# Side-chain recognition between a nanobody and a DUF3194 domain-containing protein

A single phenylalanine sits among the small, polar and charged residues of a mostly helical site on the target, a DUF3194 domain-containing protein. The binder facing it is a nanobody (VHH) of 123 residues. Every structure and binding effect described here is computed, and none is measured.

Target sequence: MSTSDSTDEQADEPTDEEVVQTAAEAAEGLIFSRYKQSDVRDMDVTVSFEDGVLEVDVYLNAPEQDDGADPDEVADEAARTAREAVDDLFGE

Starting nanobody: EVQLVESGGGLVQPGGSLRLSCAASGFLFDYVIMSWVRQAPGKGLEWVATINADGKITDYVDSVQGRFTISRDNAKKSLYLQMNSLRAEDTAVYYCARYSPNLLNEEELERKRGQGTLVTVSS

The two are predicted to dock like this:
Amino acid sequence: MSTSDSTDEQADEPTDEEVVQTAAEAAEGLIFSRYKQSDVRDMDVTVSFEDGVLEVDVYLNAPEQDDGADPDEVADEAARTAREAVDDLFGE
Amino acid sequence: EVQLVESGGGLVQPGGSLRLSCAASGFLFDYVIMSWVRQAPGKGLEWVATINADGKITDYVDSVQGRFTISRDNAKKSLYLQMNSLRAEDTAVYYCARYSPNLLNEEELERKRGQGTLVTVSS
Repeated sequence: MSTSDSTDEQADEPTDEEVVQTAAEAAEGLIFSRYKQSDVRDMDVTVSFEDGVLEVDVYLNAPEQDDGADPDEVADEAARTAREAVDDLFGE
Repeated sequence: EVQLVESGGGLVQPGGSLRLSCAASGFLFDYVIMSWVRQAPGKGLEWVATINADGKITDYVDSVQGRFTISRDNAKKSLYLQMNSLRAEDTAVYYCARYSPNLLNEEELERKRGQGTLVTVSS
């Protein structure tokens, strides 16, 4: 059965591992575009992709700085960037 | 099928220059922090340089600061390392790698790197 339907099979479909890795890499890429690694006190990027459902949670503990970085806003942006990267992965 | 292919290594005298290239495919290169990691013969892994996704923020190990320049071209899906003022201690296999917090772990590096390109600096 696996490939009997020529349109629904895995051709070019991302694997679960590719989805999770893409999301995590994109979130980290965004965070470290705003902060040096030494300025981040703690960070956790948690990604799951099960049954086609992507969950991305970003925790970021870093100093608020007068020069513009707000860690809560950066964490939200990182999660959004991760979801956008996964959308791009599927849209290719 | 993620692929990273390093090139540009070779034999050069101390004080010389080389430019390493890395061609990437099979992943969304534009979103990904990239690094160069090297391994001298019989030695452990050493992080060399990292460049953020848009190419504007770079960082280097102290021993290469001012001599090496990391860069990227996202349109060509390519990463580069310009190495100037080369020294004998720069002799190593150089790996192009996707960033990971644990990149100097050998198993993690193997999952994140290409095959490497050998740079030999010898008088």

Numbering runs sequentially along each chain, without an antibody scheme. In the starting model, the nanobody's CDR1 loop meets the target through L28, Y31, V32 and I33, CDR2 through I57, and CDR3 through R98 and K112. Each variant is made from the incumbent, the best nanobody design so far, and compared with it.

1. I33T, in CDR1, gives a better predicted binder. The isoleucine rests against target G29 and F32, whereas threonine only grazes these two and target E28. Threonine keeps the branched shape but is smaller and more polar, so the gain may reflect an easier fit against the helix. The variant becomes the incumbent.

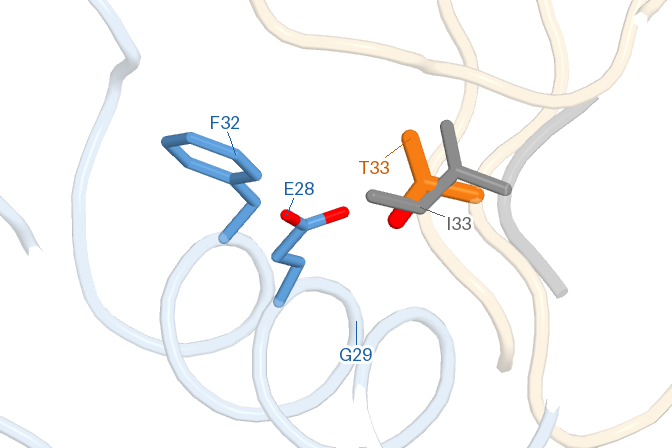
I33T, with the old side chain in gray, the new one in orange, and target E28, G29 and F32 in blue. In every panel, a dashed line is a polar contact in that particular model; the text counts only contacts that most of the models share.

2. R98N, in CDR3, is predicted to bind far worse. The arginine lies against target E25 and forms a salt bridge with it. With asparagine, the complex cannot be modelled reliably, so the new contacts are unknown. A short, neutral amide presumably lacks both the reach and the charge to pair with the glutamate as arginine does. R98 stays.

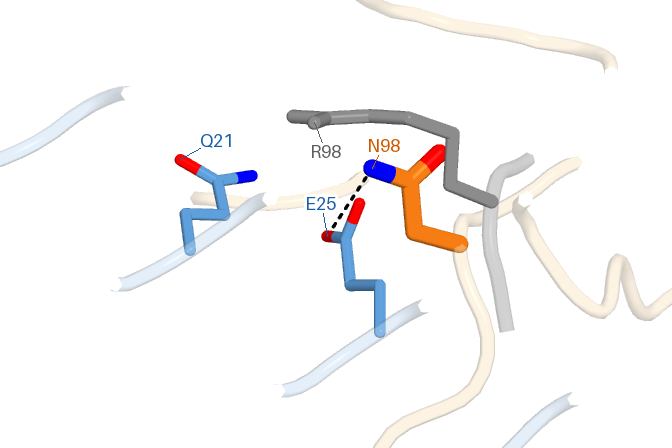
R98N beside target Q21 and E25.

3. Y99F, in CDR3, leaves predicted binding about the same. Phenylalanine keeps the tyrosine's contacts with target F32 and Q37 and adds target E28. Elsewhere, binder T33 settles against target F32 and binder W47 gains packing and a hydrogen bond with target Q37, while binder L28 loses touch with target D88. The hydroxyl appears dispensable, but removing it brings no net benefit, and the incumbent keeps Y99.

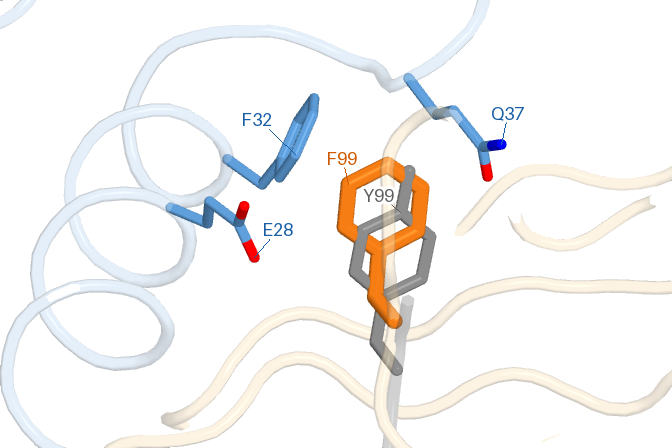
Y99F with target E28, F32 and Q37.

4. T33Y underperforms in silico by a wide margin. The threonine sits at the edge of contact with target E28, G29 and F32, and the tyrosine variant has no dependable docked arrangement. Given the earlier preference for threonine over isoleucine, a likely reading is that this part of CDR1 lies too near the helix to accommodate an aromatic ring. T33 is retained.

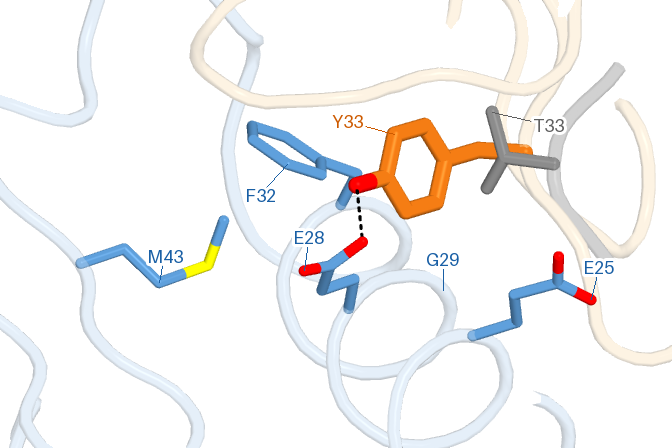
T33Y among target E25, E28, G29, F32 and M43.

5. A53P, in CDR2, is expected to enhance affinity greatly. Alanine makes no consistent contact with the target, but proline rests on target G29. Because glycine has no side chain, it leaves a shallow patch on a helix that a compact ring can cover. Proline also restricts its own backbone, and may therefore steady the loop as well. The substitution is carried forward with T33.

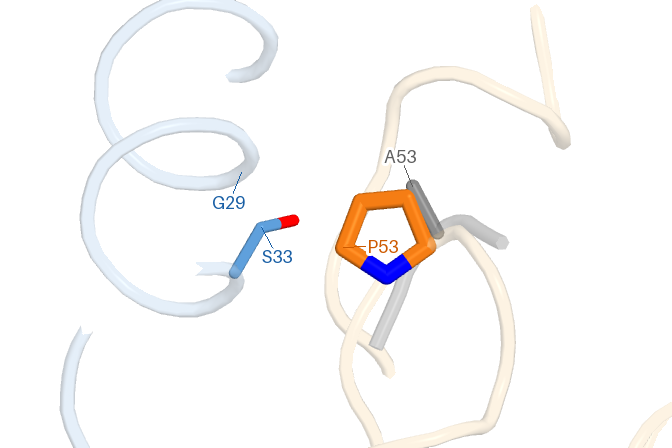
A53P near target G29 and S33.

6. V32K in CDR1, together with R111Y in CDR3, makes a much poorer predicted binder. In the incumbent, V32 leans on target E25 and R111 has no lasting target contact. The variant cannot be placed on the target with confidence. Lysine might seem a natural partner for glutamate, yet it may fit badly in a space occupied by a compact valine. Neither substitution is tested alone, so the loss cannot be assigned, and both are dropped.

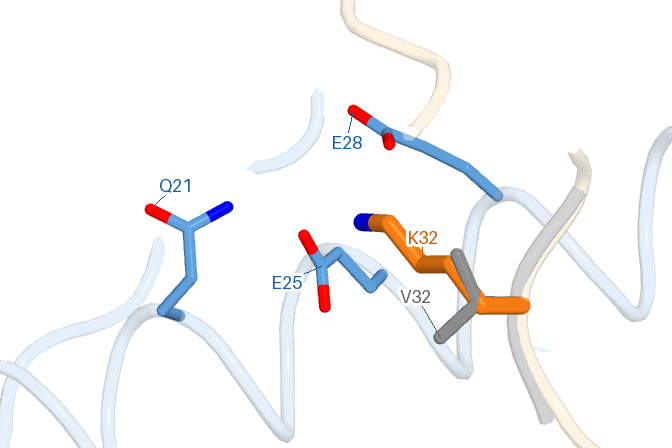
V32K, with the variant laid onto the earlier design's pose, beside target Q21, E25 and E28.

7. With R98S, predicted binding is weaker. Serine makes only marginal contact with target E25, where arginine provides both packing and a salt bridge. As with asparagine, the result suggests that a small polar group cannot stand in for a long, positively charged one at this CDR3 position. The incumbent is unchanged.

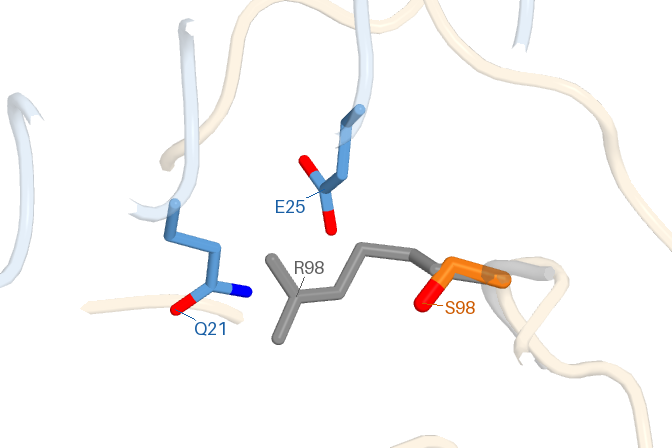
R98S with target Q21 and E25.

8. Y99R is expected to reduce affinity sharply. In the incumbent, the tyrosine lies against target E28, F32, Q37 and M43. Arginine exchanges this packing for a salt bridge to target E28, and the hydrogen bond from binder N52 to target S33 also disappears. Since phenylalanine is tolerated here, the aromatic ring seems to be what matters, and a new charge pair does not appear to repay its loss. Y99 remains.

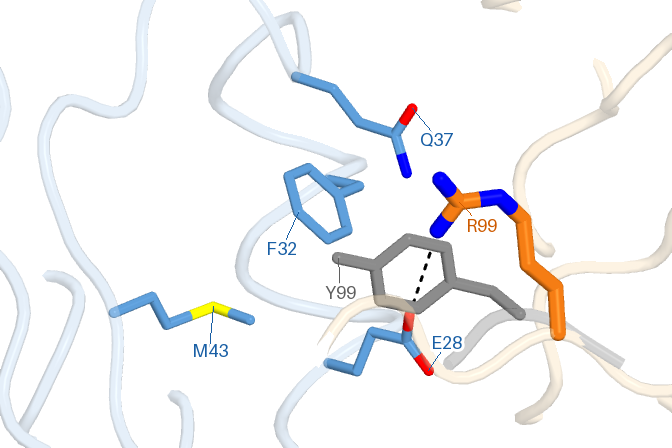
Y99R among target E28, F32, Q37 and M43.

9. Y31F, in CDR1, is a far poorer predicted binder. Both rings contact target A26, T81, A85 and D88, but only tyrosine can donate a hydrogen bond to the aspartate. Binder R98 also loses its packing against target E25. With the ring's neighbours unchanged, the missing hydrogen bond is the most plausible cause. The same exchange that is neutral at binder position 99 is thus costly here, and Y31 is kept.

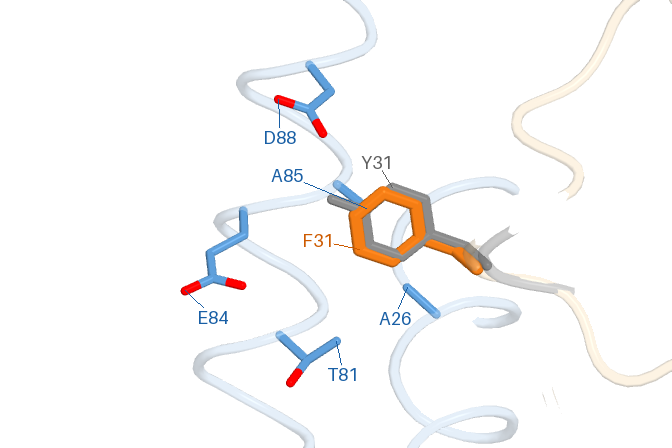
Y31F with target A26, T81, E84, A85 and D88.

10. K112L, in CDR3, performs on a par with the incumbent in silico. The lysine forms a salt bridge with target E25, while leucine finds no stable partner on the target. This bridge seems to contribute little, perhaps because binder R98 already pairs with the same glutamate. With nothing gained, the incumbent retains K112.

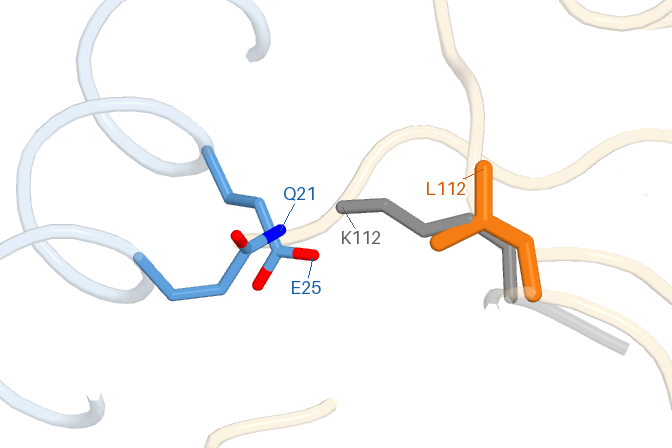
K112L near target Q21 and E25.

11. The pair N52S in CDR2 and R111K in CDR3 outperforms the incumbent in silico. The asparagine contacts target F32 and S33 and hydrogen-bonds to the latter, whereas serine only brushes them. Neither arginine nor lysine at binder position 111 engages the target consistently, and binder R98 loses its packing on target E25 while keeping the salt bridge. These contacts do not explain the gain, and neither substitution can be credited alone. Both enter the new incumbent.

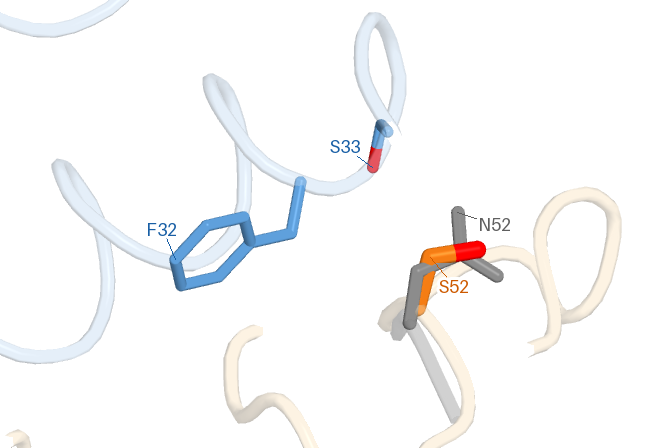
N52S beside target F32 and S33.

12. P53N in CDR2, combined with R98Y in CDR3, is predicted to bind much worse. Asparagine replaces the proline's packing on target G29 with a hydrogen bond to that residue's backbone. Tyrosine lies against target E25 and hydrogen-bonds to target Q21, but the glutamate loses its salt bridges to both binder R98 and K112. The new hydrogen bonds apparently fail to make up for the lost packing and charge pairing, although each substitution's share is unknown. Neither is adopted.

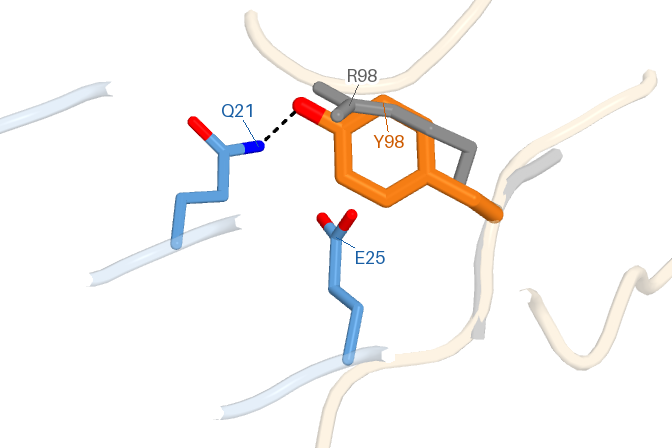
R98Y with target Q21 and E25.

13. K112Q has little effect on predicted affinity. The salt bridge to target E25 gives way to glancing contacts with target Q21 and E25. A polar and a nonpolar replacement have now both removed this charge without evident cost, which supports the view that K112 is the glutamate's secondary partner. The incumbent stands.

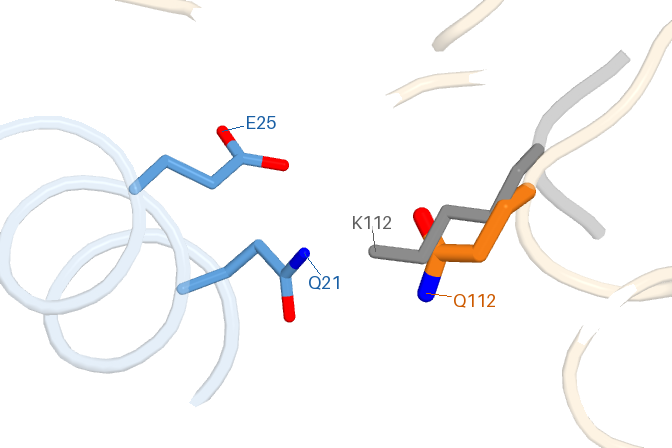
K112Q beside target Q21 and E25.

14. Predicted binding is much weaker with Y31R. Arginine forms a salt bridge with target D88 and still touches target A26 and A85, but it lacks the tyrosine's packing against target T81 and D88. Binder L28 also parts from target L89. Read alongside Y31F, this suggests that the position needs ring and hydroxyl together, since neither the ring alone nor a flexible partner for the aspartate is enough. Y31 stays.

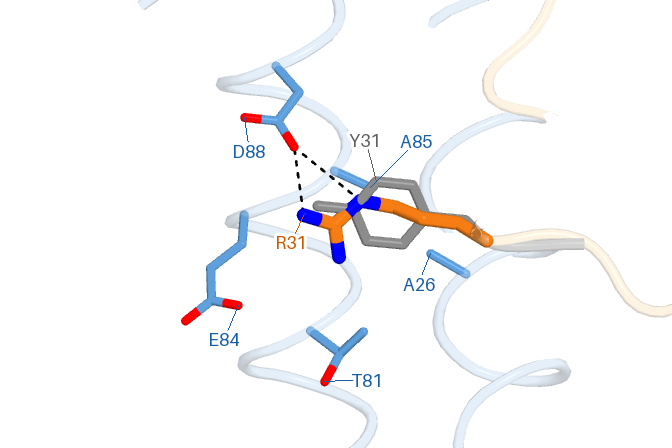
Y31R among target A26, T81, E84, A85 and D88.

15. L28K, in CDR1, is expected to reduce affinity. Leucine sits against the nonpolar side chains of target A85 and L89. Lysine keeps the contact with L89 but leaves A85, lying instead along target D88 and hydrogen-bonding to its backbone. A branched hydrocarbon probably suits this patch better than a charged group, which is costly to draw out of water. The incumbent keeps L28.

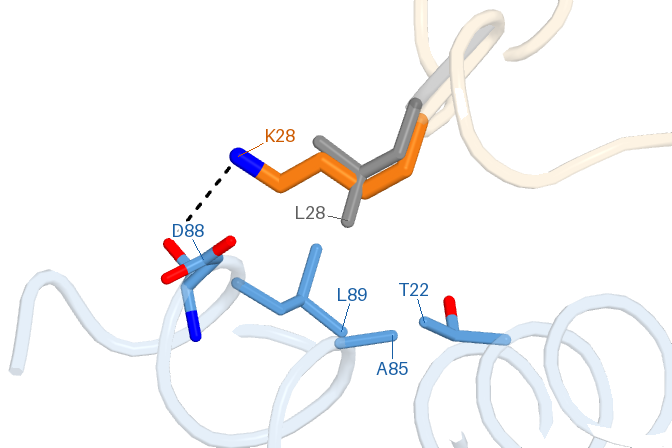
L28K with target T22, A85, D88 and L89.

16. S52R, in CDR2, underperforms heavily in silico. Serine lies just within reach of target F32 and S33, and the arginine variant yields no trustworthy model of the complex. Crowding by the long, charged side chain is a reasonable guess, though there are no new contacts to confirm it. S52 is retained.

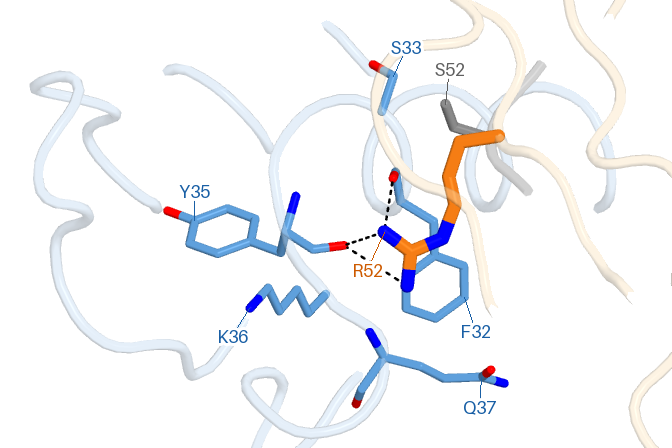
S52R near target F32, S33, Y35, K36 and Q37.

17. T33V in CDR1, with P53A in CDR2, produces a far poorer predicted binder. Valine rests on target F32, as threonine does in the incumbent, but alanine only skims target G29, where proline sits closely. Binder Y31 also loses its packing against target D88. The large gain from A53P alone in variant 5 makes the removal of proline a likely contributor, while the effect of valine is not isolated. Neither substitution is carried forward.

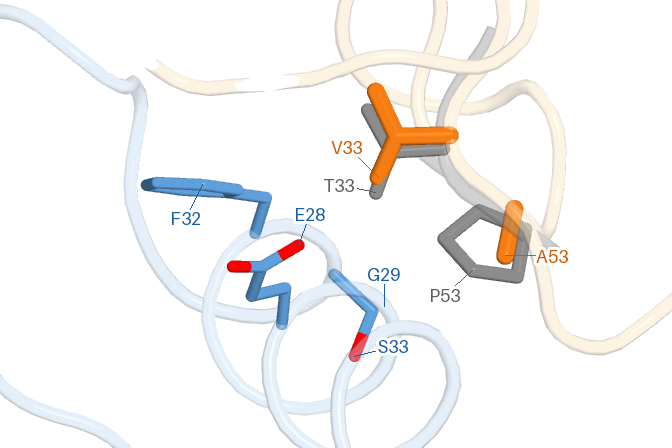
T33V and P53A with target E28, G29, F32 and S33.

The best design of the series is variant 11, which carries I33T, N52S, A53P and R111K. It is predicted to bind far better than the starting nanobody, and its interface is modelled with confidence.

Final nanobody: EVQLVESGGGLVQPGGSLRLSCAASGFLFDYVTMSWVRQAPGKGLEWVATISPDGKITDYVDSVQGRFTISRDNAKKSLYLQMNSLRAEDTAVYYCARYSPNLLNEEELEKKRGQGTLVTVSS

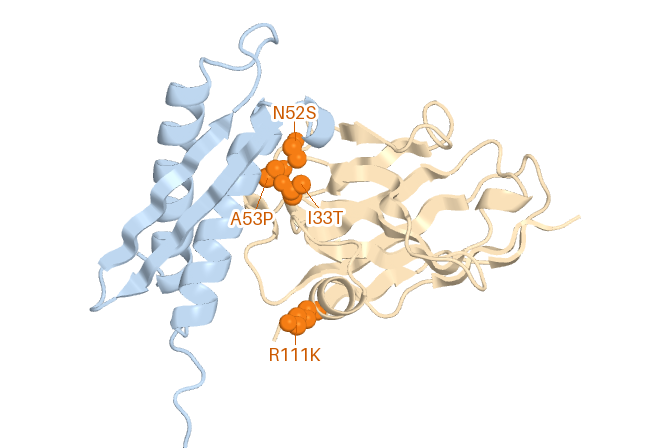
The final complex, with the target in pale blue, the binder in pale orange, and side chains that differ from the start as orange spheres.

Against this target, the predictions favor an interface carried by binder Y31, P53, R98 and an aromatic ring at position 99. Tyrosine at 31 combines packing on target A26, T81 and A85 with a hydrogen bond to target D88. Proline at 53 covers target G29, and arginine at 98 pairs with target E25. At 99, either tyrosine or phenylalanine serves against target E28, F32 and Q37.

Around these, the models prefer leucine at binder position 28 for target A85 and L89, and a compact threonine at 33 beside target F32. Serine at binder position 52 and valine at 32 fit the best design, though the evidence for them rests partly or wholly on paired substitutions. Binder position 112 tolerates the loss of its charge. CDR2 also contributes hydrogen bonds from T50 to target Q37 and from D59 to target S38, with I57 lying along target S33 to K36, but no variant tests their importance.

The predictions disfavor bulky side chains at binder positions 33 and 52, and the removal of the hydroxyl at 31, the proline at 53 or the arginine at 98. They also disfavor trading close packing for a positive charge: at binder positions 28, 31 and 99, that trade creates a new hydrogen bond or salt bridge, yet predicted binding weakens each time.